Engineer: The target is the bifunctional protein PyrR from Gammaproteobacteria: MTILLASQRVRLYDSHELDDVLQAMARQASALLPPAHAALIGIQRRGEPLAQRLRQYMAHQTGQPALPLYPLKIKRYADDLQVLHHFTQLTENPALDRVDLANTTLLVVDDVLFEGHSLLRTCAYLAQLGARRVYTAVLVDRHTCQQPIRADIVGVHLQVAATDIVECNVPPFEQEFCLEVVRHGAAR

The starting minibinder is: DDDDDDDEEEVEDLKALAARLAAQKAQNRAALGLPPVSFEIEFDFEDDGDLTARLNFYFIPAQN

In silico complex, binder last:
């Protein structure tokens, strides 16, 4: 097979446009979350800086202090297939042990809803910790989710081919805050 | 031109993709209550054969 696939790239949103989207998402989040007894969960890596931006916009818009933000790392299977021990609990933020999760409304924030594994695992983990009210927000929903989960707040809906790559670039992991779609062209 | 059909097909494919994504962006912005934007498409050919479409968006209130 000749590897002469030219990639086709569309730069779809720049940083100013994504900040406008996040401000609109923040208004939706403020309507869902009570002013007290609420918190954000940022799914690392890129969900954390997005949640930070989101809670700052919410605070500015409401005139209230920014809601607490708890980053969360969900382990995934590694190349060696046996990355997890049965005894080891995947608790990535022990500060959640101090939160009254049964009476706290949570908003889980991620960058892209692709297959839905990270979002589902996060919500299941929070439920096991006693959370009773959990909403979800993603910057991008590409409508390829394969799990029984949805985002309650969506910044950008993209209908793209399953093989298309949605690059959600979020500082500090990328230099620029932007959204791009990459498609490989036909080979000659 | 018929001489380099593969390159012209790649530009037309990217143009179609960019137009579809621009339409989705307009729908997303309207759903969020954001002001409409206009756009232009610029094509950049990379040295490795990659082709990039830049959707340049800006607010255009009145043409006068």
């Amino acid at each position: 097979m000749t590897i002469l696939l030219a990639s086709q790239r569309v730069r779809l949103y720049d940083s100013h446009e994504l900040d406008d989207v996040l401000q609109a998402m923040a208004r939706q989040a403020s309507a869902l979350l009570p002013p007290a007894h609420a918190a954000l969960i940022g799914i690392q890596r890129r969900g954390e800086p997005l949640a930070q931006r989101l809670r700052q916009y919410m605070a500015h818009q409401t005139g209230q202090p920014a809601l607490p933000l708890y980053p969360l790392k969900i382990k995934r299977y590694a190349d060696d297939l046996q990355v997890l021990h049965h005894f080891t609990q995947l608790t990535e933020n022990p500060a959640l042990d101090r939160v009254d999760l049964a009476n706290t409304t949570l908003l889980v924030v991620d960058d892209v809803l692709f297959e839905g594994h990270s979002l589902l695992r996060t919500c299941a983990y929070l439920a096991q910790l006693g959370a009773r009210r959990v909403y979800t927000a993603v910057l991008v929903d590409r409508h390829t989710c394969q799990q029984p989960i949805r985002a309650d707040i969506v910044g950008v809906h993209l209908q793209v081919a399953a093989t298309d790559i949605v690059e959600c670039n979020v500082p500090p992991f990328e230099q620029e805050f932007c959204l791009e779609v990459v498609r490989h062209g036909a080979a000659r | 031109d018929d001489d380099d059909d593969d390159d012209e097909e790649e530009v037309e494919d990217l143009k179609a993709l960019a137009a579809r994504l621009a339409a989705q962006k307009a729908q997303n912005r309207a759903a969020l209550g954001l002001p409409p934007v206009s756009f232009e498409i610029e094509f950049d050919f990379e040295d490795d054969g990659d082709l990039t479409a830049r959707l340049n968006f800006y607010f255009i209130p009145a043409q006068n």

Analyst: All structures and outcomes here are computed predictions, with no experimental check.

Engineer: Do E10K, L14K, N28L and L51E reduce the binder's predicted affinity?

Analyst: Yes, it seems to fall sharply, and the variant cannot be placed reliably. In the starting design, the binder's helix meets target Q8 through E10 and L14, and hydrogen-bonds to target H157 through N28. Its strand residue L51 pairs with the backbone of target S7 and R9. Leucine cannot make N28's side-chain hydrogen bonds, but any of the substitutions could be responsible.

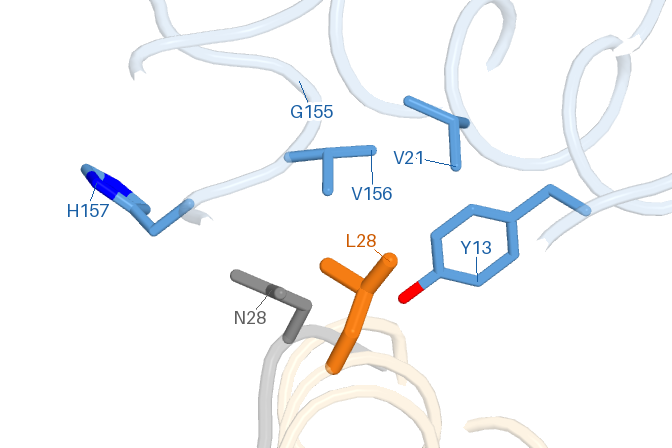
N28L near target V156 and H157, with the old side chain gray, the new one orange and target residues blue. Only one of the repeated predictions is pictured each time, with dashes for its possible hydrogen bonds; the discussion ignores those that don't recur across predictions.

Engineer: Would D7R, D13S, N28D and F57P strengthen the modelled grip?

Analyst: Yes, they are predicted to strengthen it. D28 keeps the hydrogen bond to the backbone of target H157 and adds one to its side chain, a natural partner for a carboxylate. S13 grazes target Q8 and R183, R7 makes no lasting contact, and P57 gives up phenylalanine's contact with target E17. D28 plausibly helps, though it isn't isolated. This variant becomes the parent sequence.

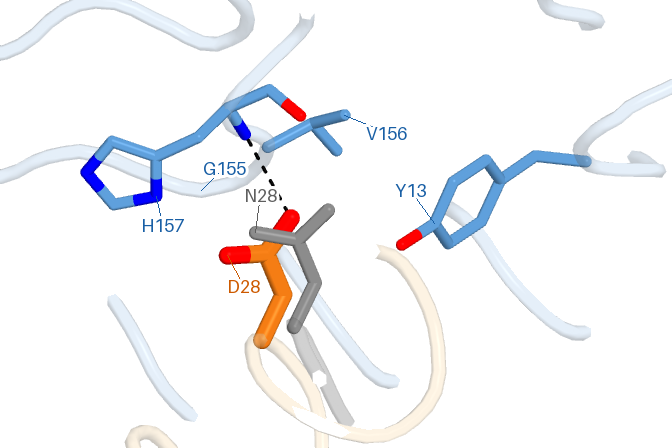
N28D beside target G155, V156 and H157.

Engineer: Are E10K, R20V, L21Q and R54E tolerated without loss of predicted affinity?

Analyst: No, much of it is lost, and the binder shifts. L21 sat against target V10, L12 and V181, a hydrophobic patch. Glutamine leaves V10 and V181 and hydrogen-bonds to the backbone of target Q159, probably a poor trade. E54 also loses touch with target R11, despite their opposite charges.

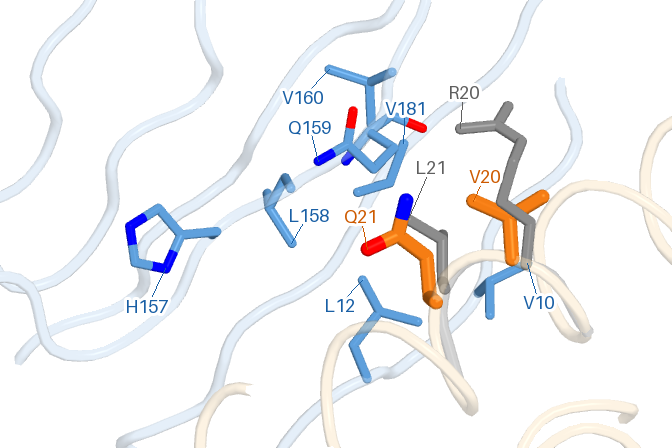
L21Q and R20V near target V10, L12, Q159 and V181.

Engineer: Is the K25M, I41Q variant predicted to bind more tightly than the parent sequence?

Analyst: No, far more weakly, with no dependable placement. The binder's K25 formed a salt bridge with target E17 and a hydrogen bond to the backbone of target L12, and methionine's side chain can make neither. I41 had no steady target contact, so any harm there might come through the binder's fold.

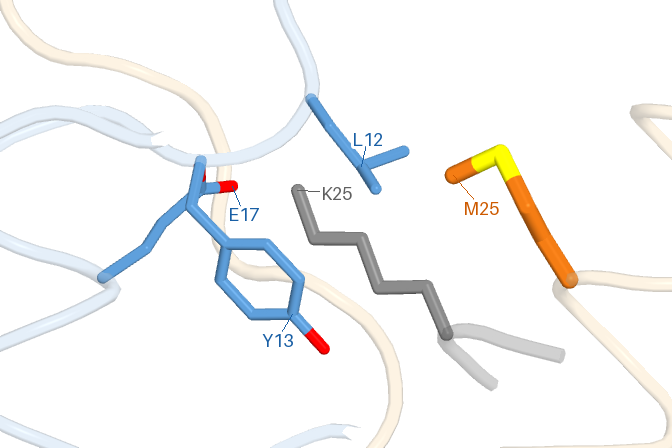
K25M laid onto the parent's pose, near target L12, Y13 and E17.

Engineer: Would L14I, L21N, T52H and R54D make the binder better?

Analyst: Probably not; it looks much worse. Again a polar residue at 21 abandons target V10 and V181 for the Q159 backbone, and the binder moves. On its strand, H52 and D54 lose the contacts with target R9 and R11. I14 reaches target V10, but that doesn't rescue the variant.

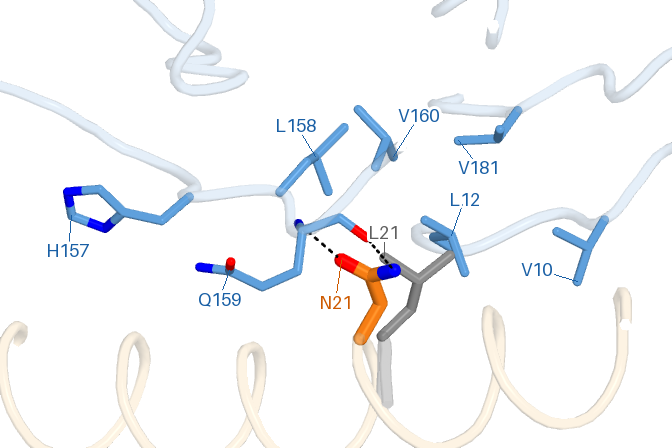
L21N near target V10, L12, Q159 and V181.

Engineer: Assume L17I, Q24N, D50L and A53H were introduced. Is binding predicted to drop?

Analyst: Yes, steeply, and the binder's position becomes uncertain. L17 rested against target V10 and R183, Q24 touched target H157, and D50 hydrogen-bonded to target S7. A53 paired with the target's strand at R9 and R11, where histidine may be too bulky.

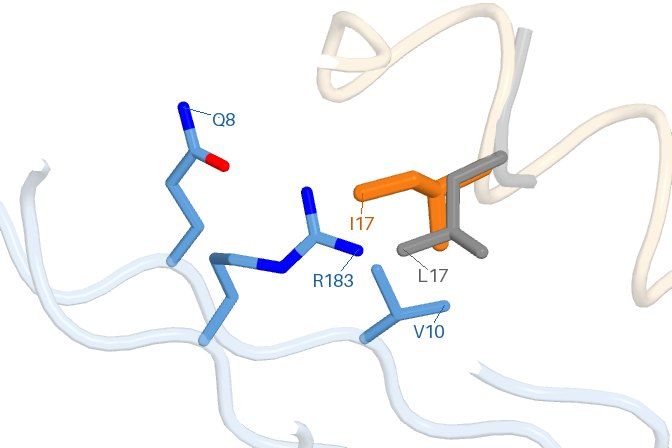
L17I near target Q8, V10 and R183.

Engineer: Do L14F and L17F reduce the predicted affinity?

Analyst: No, it seems to increase. In the helix, L14 touched only target Q8, whereas F14 covers Q8, R9 and V10. F17 keeps target V10 and R183 and adds V160 and V181. The larger rings probably fill this partly hydrophobic surface better, though their shares can't be separated. Both are carried forward in the new parent sequence.

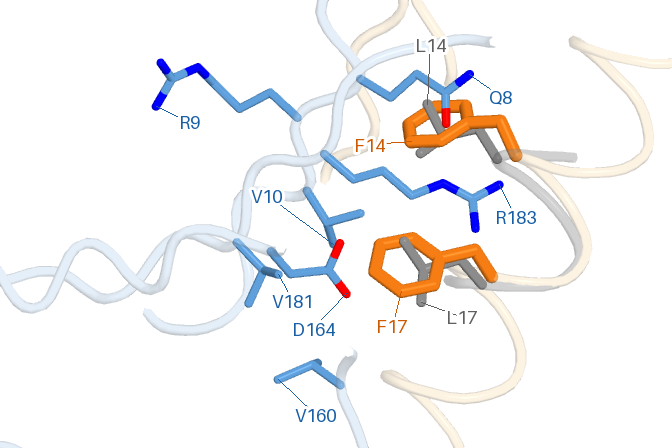
L17F and L14F against target Q8, R9, V10, V160, V181 and R183.

Engineer: Would E10S, L21W, Q24H and A53W tighten the modelled grip?

Analyst: No, it weakens greatly, and no convincing arrangement emerges. The parent's L21 and A53 both touch target V10, so tryptophans may overcrowd that spot. Serine also cannot keep E10's salt bridge with target R188.

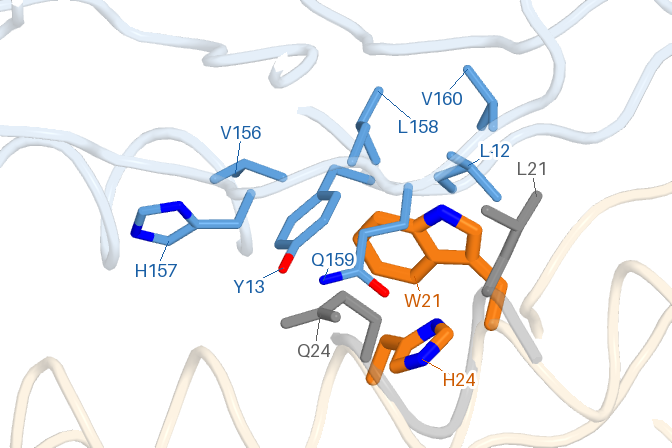
L21W and Q24H near target L12, H157, L158 and V160.

Engineer: Is predicted affinity preserved with F17M, A31S, R54V and L55G?

Analyst: No, the loss is large. M17 retains target V160 and R183 but lets go of V10 and V181. On the binder's strand, V54 loses target R11, and G55 has no side chain to lay against target L12. Reduced hydrophobic coverage is a likely cause.

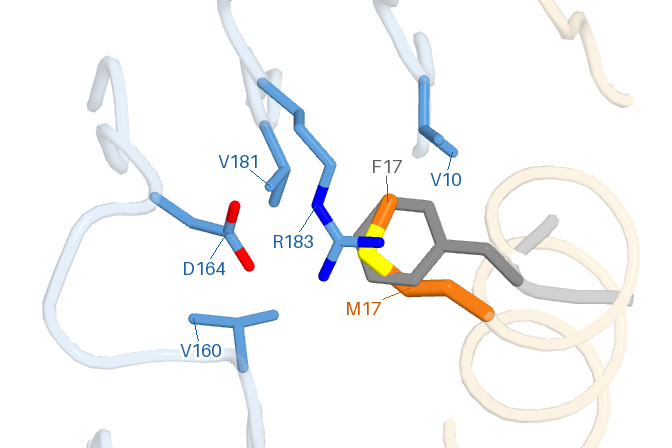
F17M near target V10, V160, V181 and R183.

Engineer: Should the E10M, S13A, R20Y, L21K variant bind more tightly than the parent sequence?

Analyst: No, predicted binding is far weaker, with no trustworthy docking. The parent's E10 hydrogen-bonds to target Q8, and its S13 to target R183. The new side chains lack those polar groups, while lysine would bring a charge to the patch at target V10 and V181.

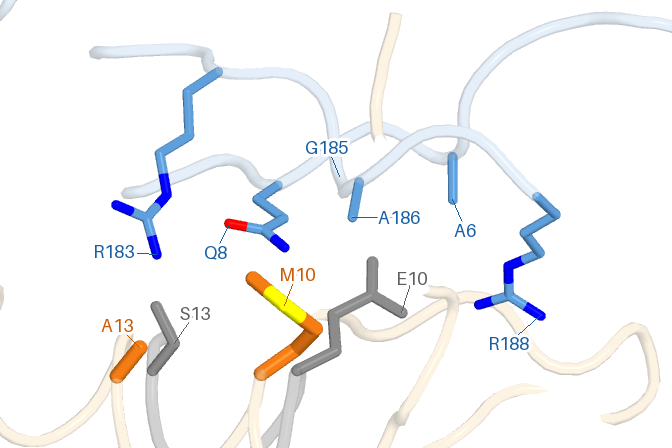
E10M and S13A laid onto the parent's pose, near target Q8, R183 and R188.

Engineer: Would E10A and A53V improve the binder?

Analyst: Probably not; it looks worse. A10 gives up the hydrogen bond to target Q8 and the salt bridge with target R188. V53 keeps alanine's strand pairing and its contact with target V10. That points toward position 10, without clearing the valine.

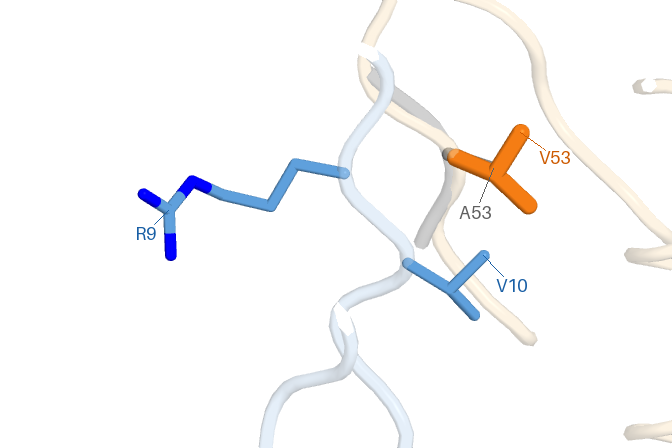
A53V beside target R9 and V10.

Engineer: Suppose F14L and A53V were introduced. Is binding predicted to drop?

Analyst: Yes, it is. L14 touches target Q8 but loses R9 and V10, while V53 again keeps its contacts. The missing ring is a reasonable explanation, although valine is common to both of these weaker variants.

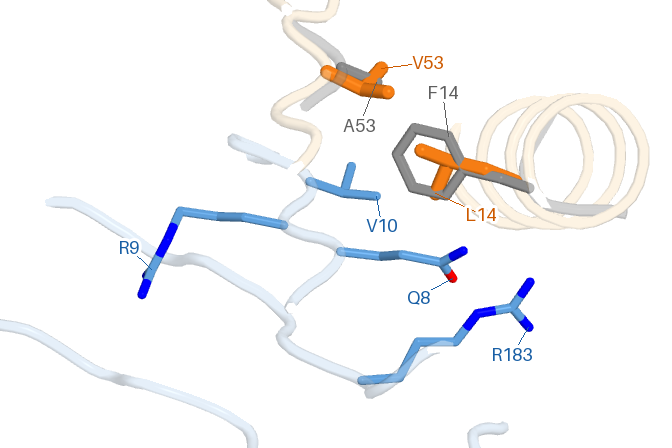
A53V and F14L near target Q8, R9, V10 and R183.

Engineer: Do F14L, K25L, D50S and A53I lower the predicted affinity?

Analyst: Yes, it seems to fall a long way. L14 loses target R9, and L25 loses the salt bridge with target E17. S50 no longer hydrogen-bonds to target S7, and I53 stays paired with the target's strand but leaves V10. Several losses may be adding up.

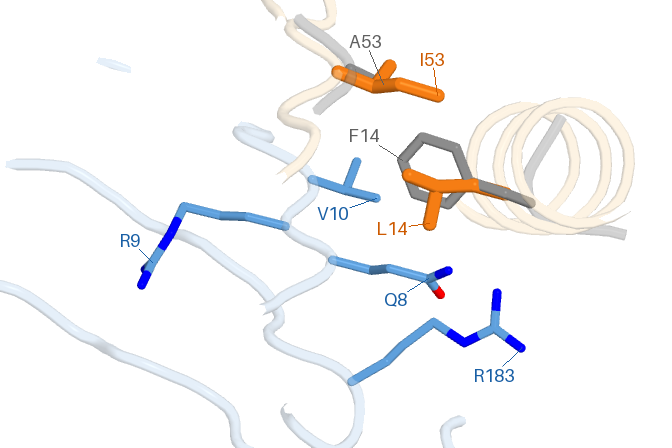
F14L and A53I near target Q8, R9 and V10.

Engineer: Would R20E, D28F, L34F and L55S strengthen the computed grip?

Analyst: No, they weaken it considerably. F28 still lies against target V156 and H157 but loses the hydrogen bonds, suggesting that bulk is no replacement. In the binder's loop, F34 loses target V21. E20 ends a like-charge encounter with target R183, yet forms no steady contact itself.

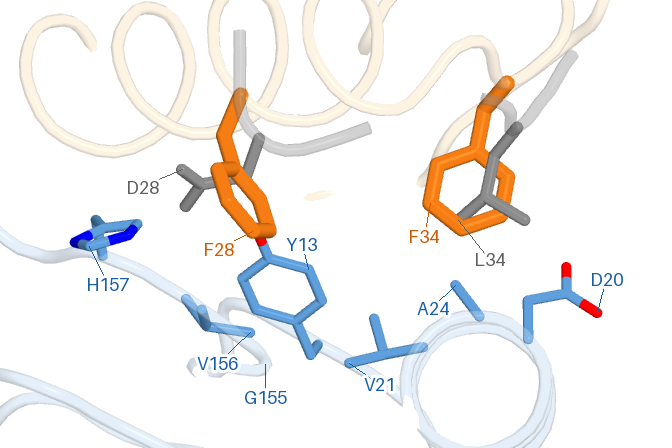
D28F and L34F near target D20, V21, V156 and H157.

Engineer: Are L51F, T52R, A53S and L55T tolerated in the prediction?

Analyst: No, predicted affinity falls heavily. The binder shifts, and none of these strand positions keeps a steady target contact. The pairing with target S7, R9 and R11 disappears, as does the contact with target L12. Even backbone hydrogen bonds appear to depend on suitable side chains.

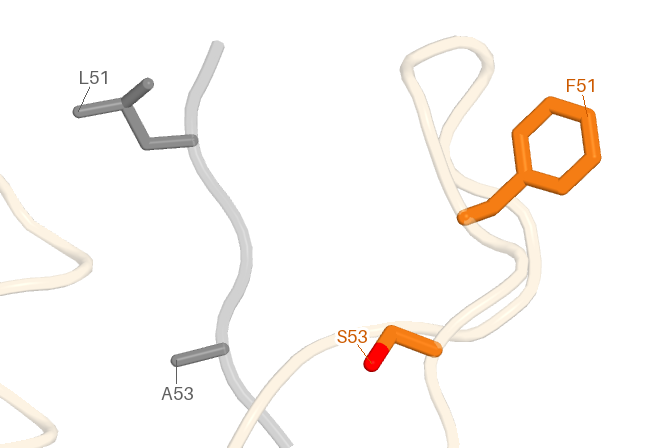
L51F and A53S, with the old binder laid onto the new pose and no target residue close enough to draw.

Engineer: Is the K25L, A31S, L34H, T52L variant expected to bind more tightly than the parent sequence?

Analyst: No, predicted binding is essentially unchanged, so the parent stays. L25 trades lysine's polar bonds for nonpolar contact with target L12 and Y13, and H34 leaves target D20 and V21. S31 and L52 replace residues that hardly reached the target. The salt bridge with target E17 therefore looks dispensable, at least in this combination.

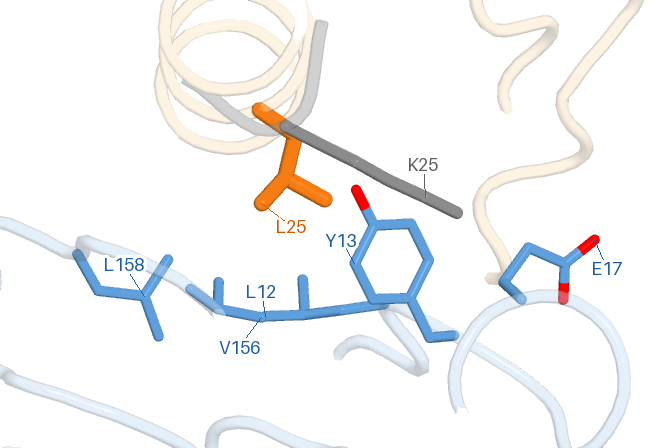
K25L near target L12, Y13 and E17.

Engineer: Would F14L and K25M make a better binder?

Analyst: Probably not; it looks far worse. L14 loses target R9, and the binder's E10 loses its hydrogen bond to target Q8. M25 touches target L12 and Y13 much as leucine did. That casts suspicion on F14L, but methionine may contribute, and the contacts don't explain so large a drop.

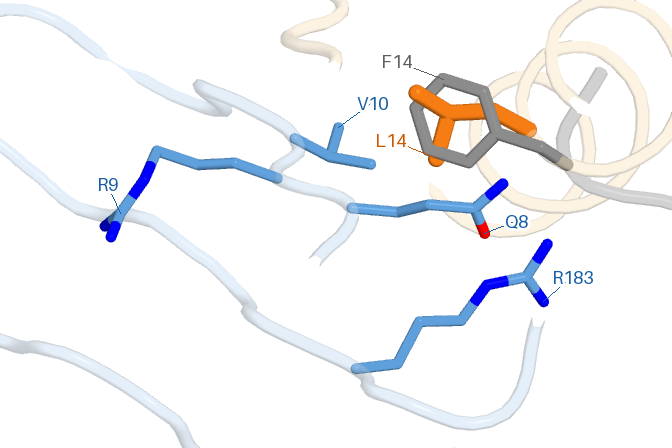
F14L near target Q8, R9, V10 and R183.

Engineer: Assume F14L, L21I, K25I and D28K were introduced. Is binding predicted to drop?

Analyst: Yes, drastically, and the binder docks differently. K28 leaves target H157 and takes over K25's former bonds to target L12 and E17. I25 moves to target I3, and L14 to target R183. This new salt bridge seems a poor exchange for the original fit.

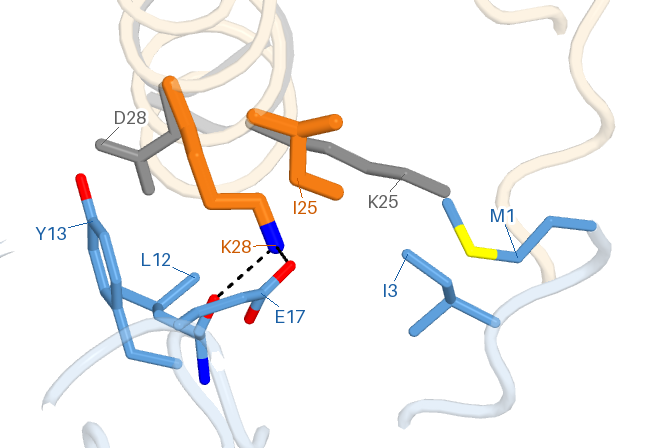
D28K and K25I, with the old binder laid onto the new pose, near target I3, L12, Y13 and E17.

Engineer: Which design is best overall?

Analyst: The one carrying D7R, D13S, L14F, L17F, N28D and F57P, predicted to be far better than the start: DDDDDDREEEVESFKAFAARLAAQKAQDRAALGLPPVSFEIEFDFEDDGDLTARLNPYFIPAQN

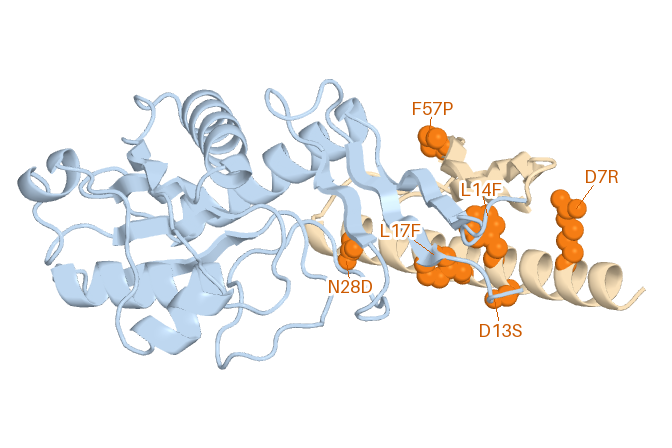
The final complex, with the target pale blue, the binder pale orange and side chains that differ from the start as orange spheres.

Engineer: What does this target want from a binder?

Analyst: The predictions favor a helix with phenylalanines at 14 and 17 and leucine at 21, covering the surface around target V10, V160 and V181. Polar partners flank these: E10 for target Q8 and R188, S13 for target R183, and D28 for target H157. They also favor a binder strand paired with target S7, R9 and R11, with a small alanine at 53 and leucine at 55 against target L12. Positions 25, 31, 34 and 52 show some latitude.

Most of this comes from grouped substitutions, so individual preferences are tentative. The predictions argue against polar or very bulky residues at 21, shrinking either phenylalanine, removing the hydrogen-bonding groups at 10 or 28, and remodelling much of the paired strand at once.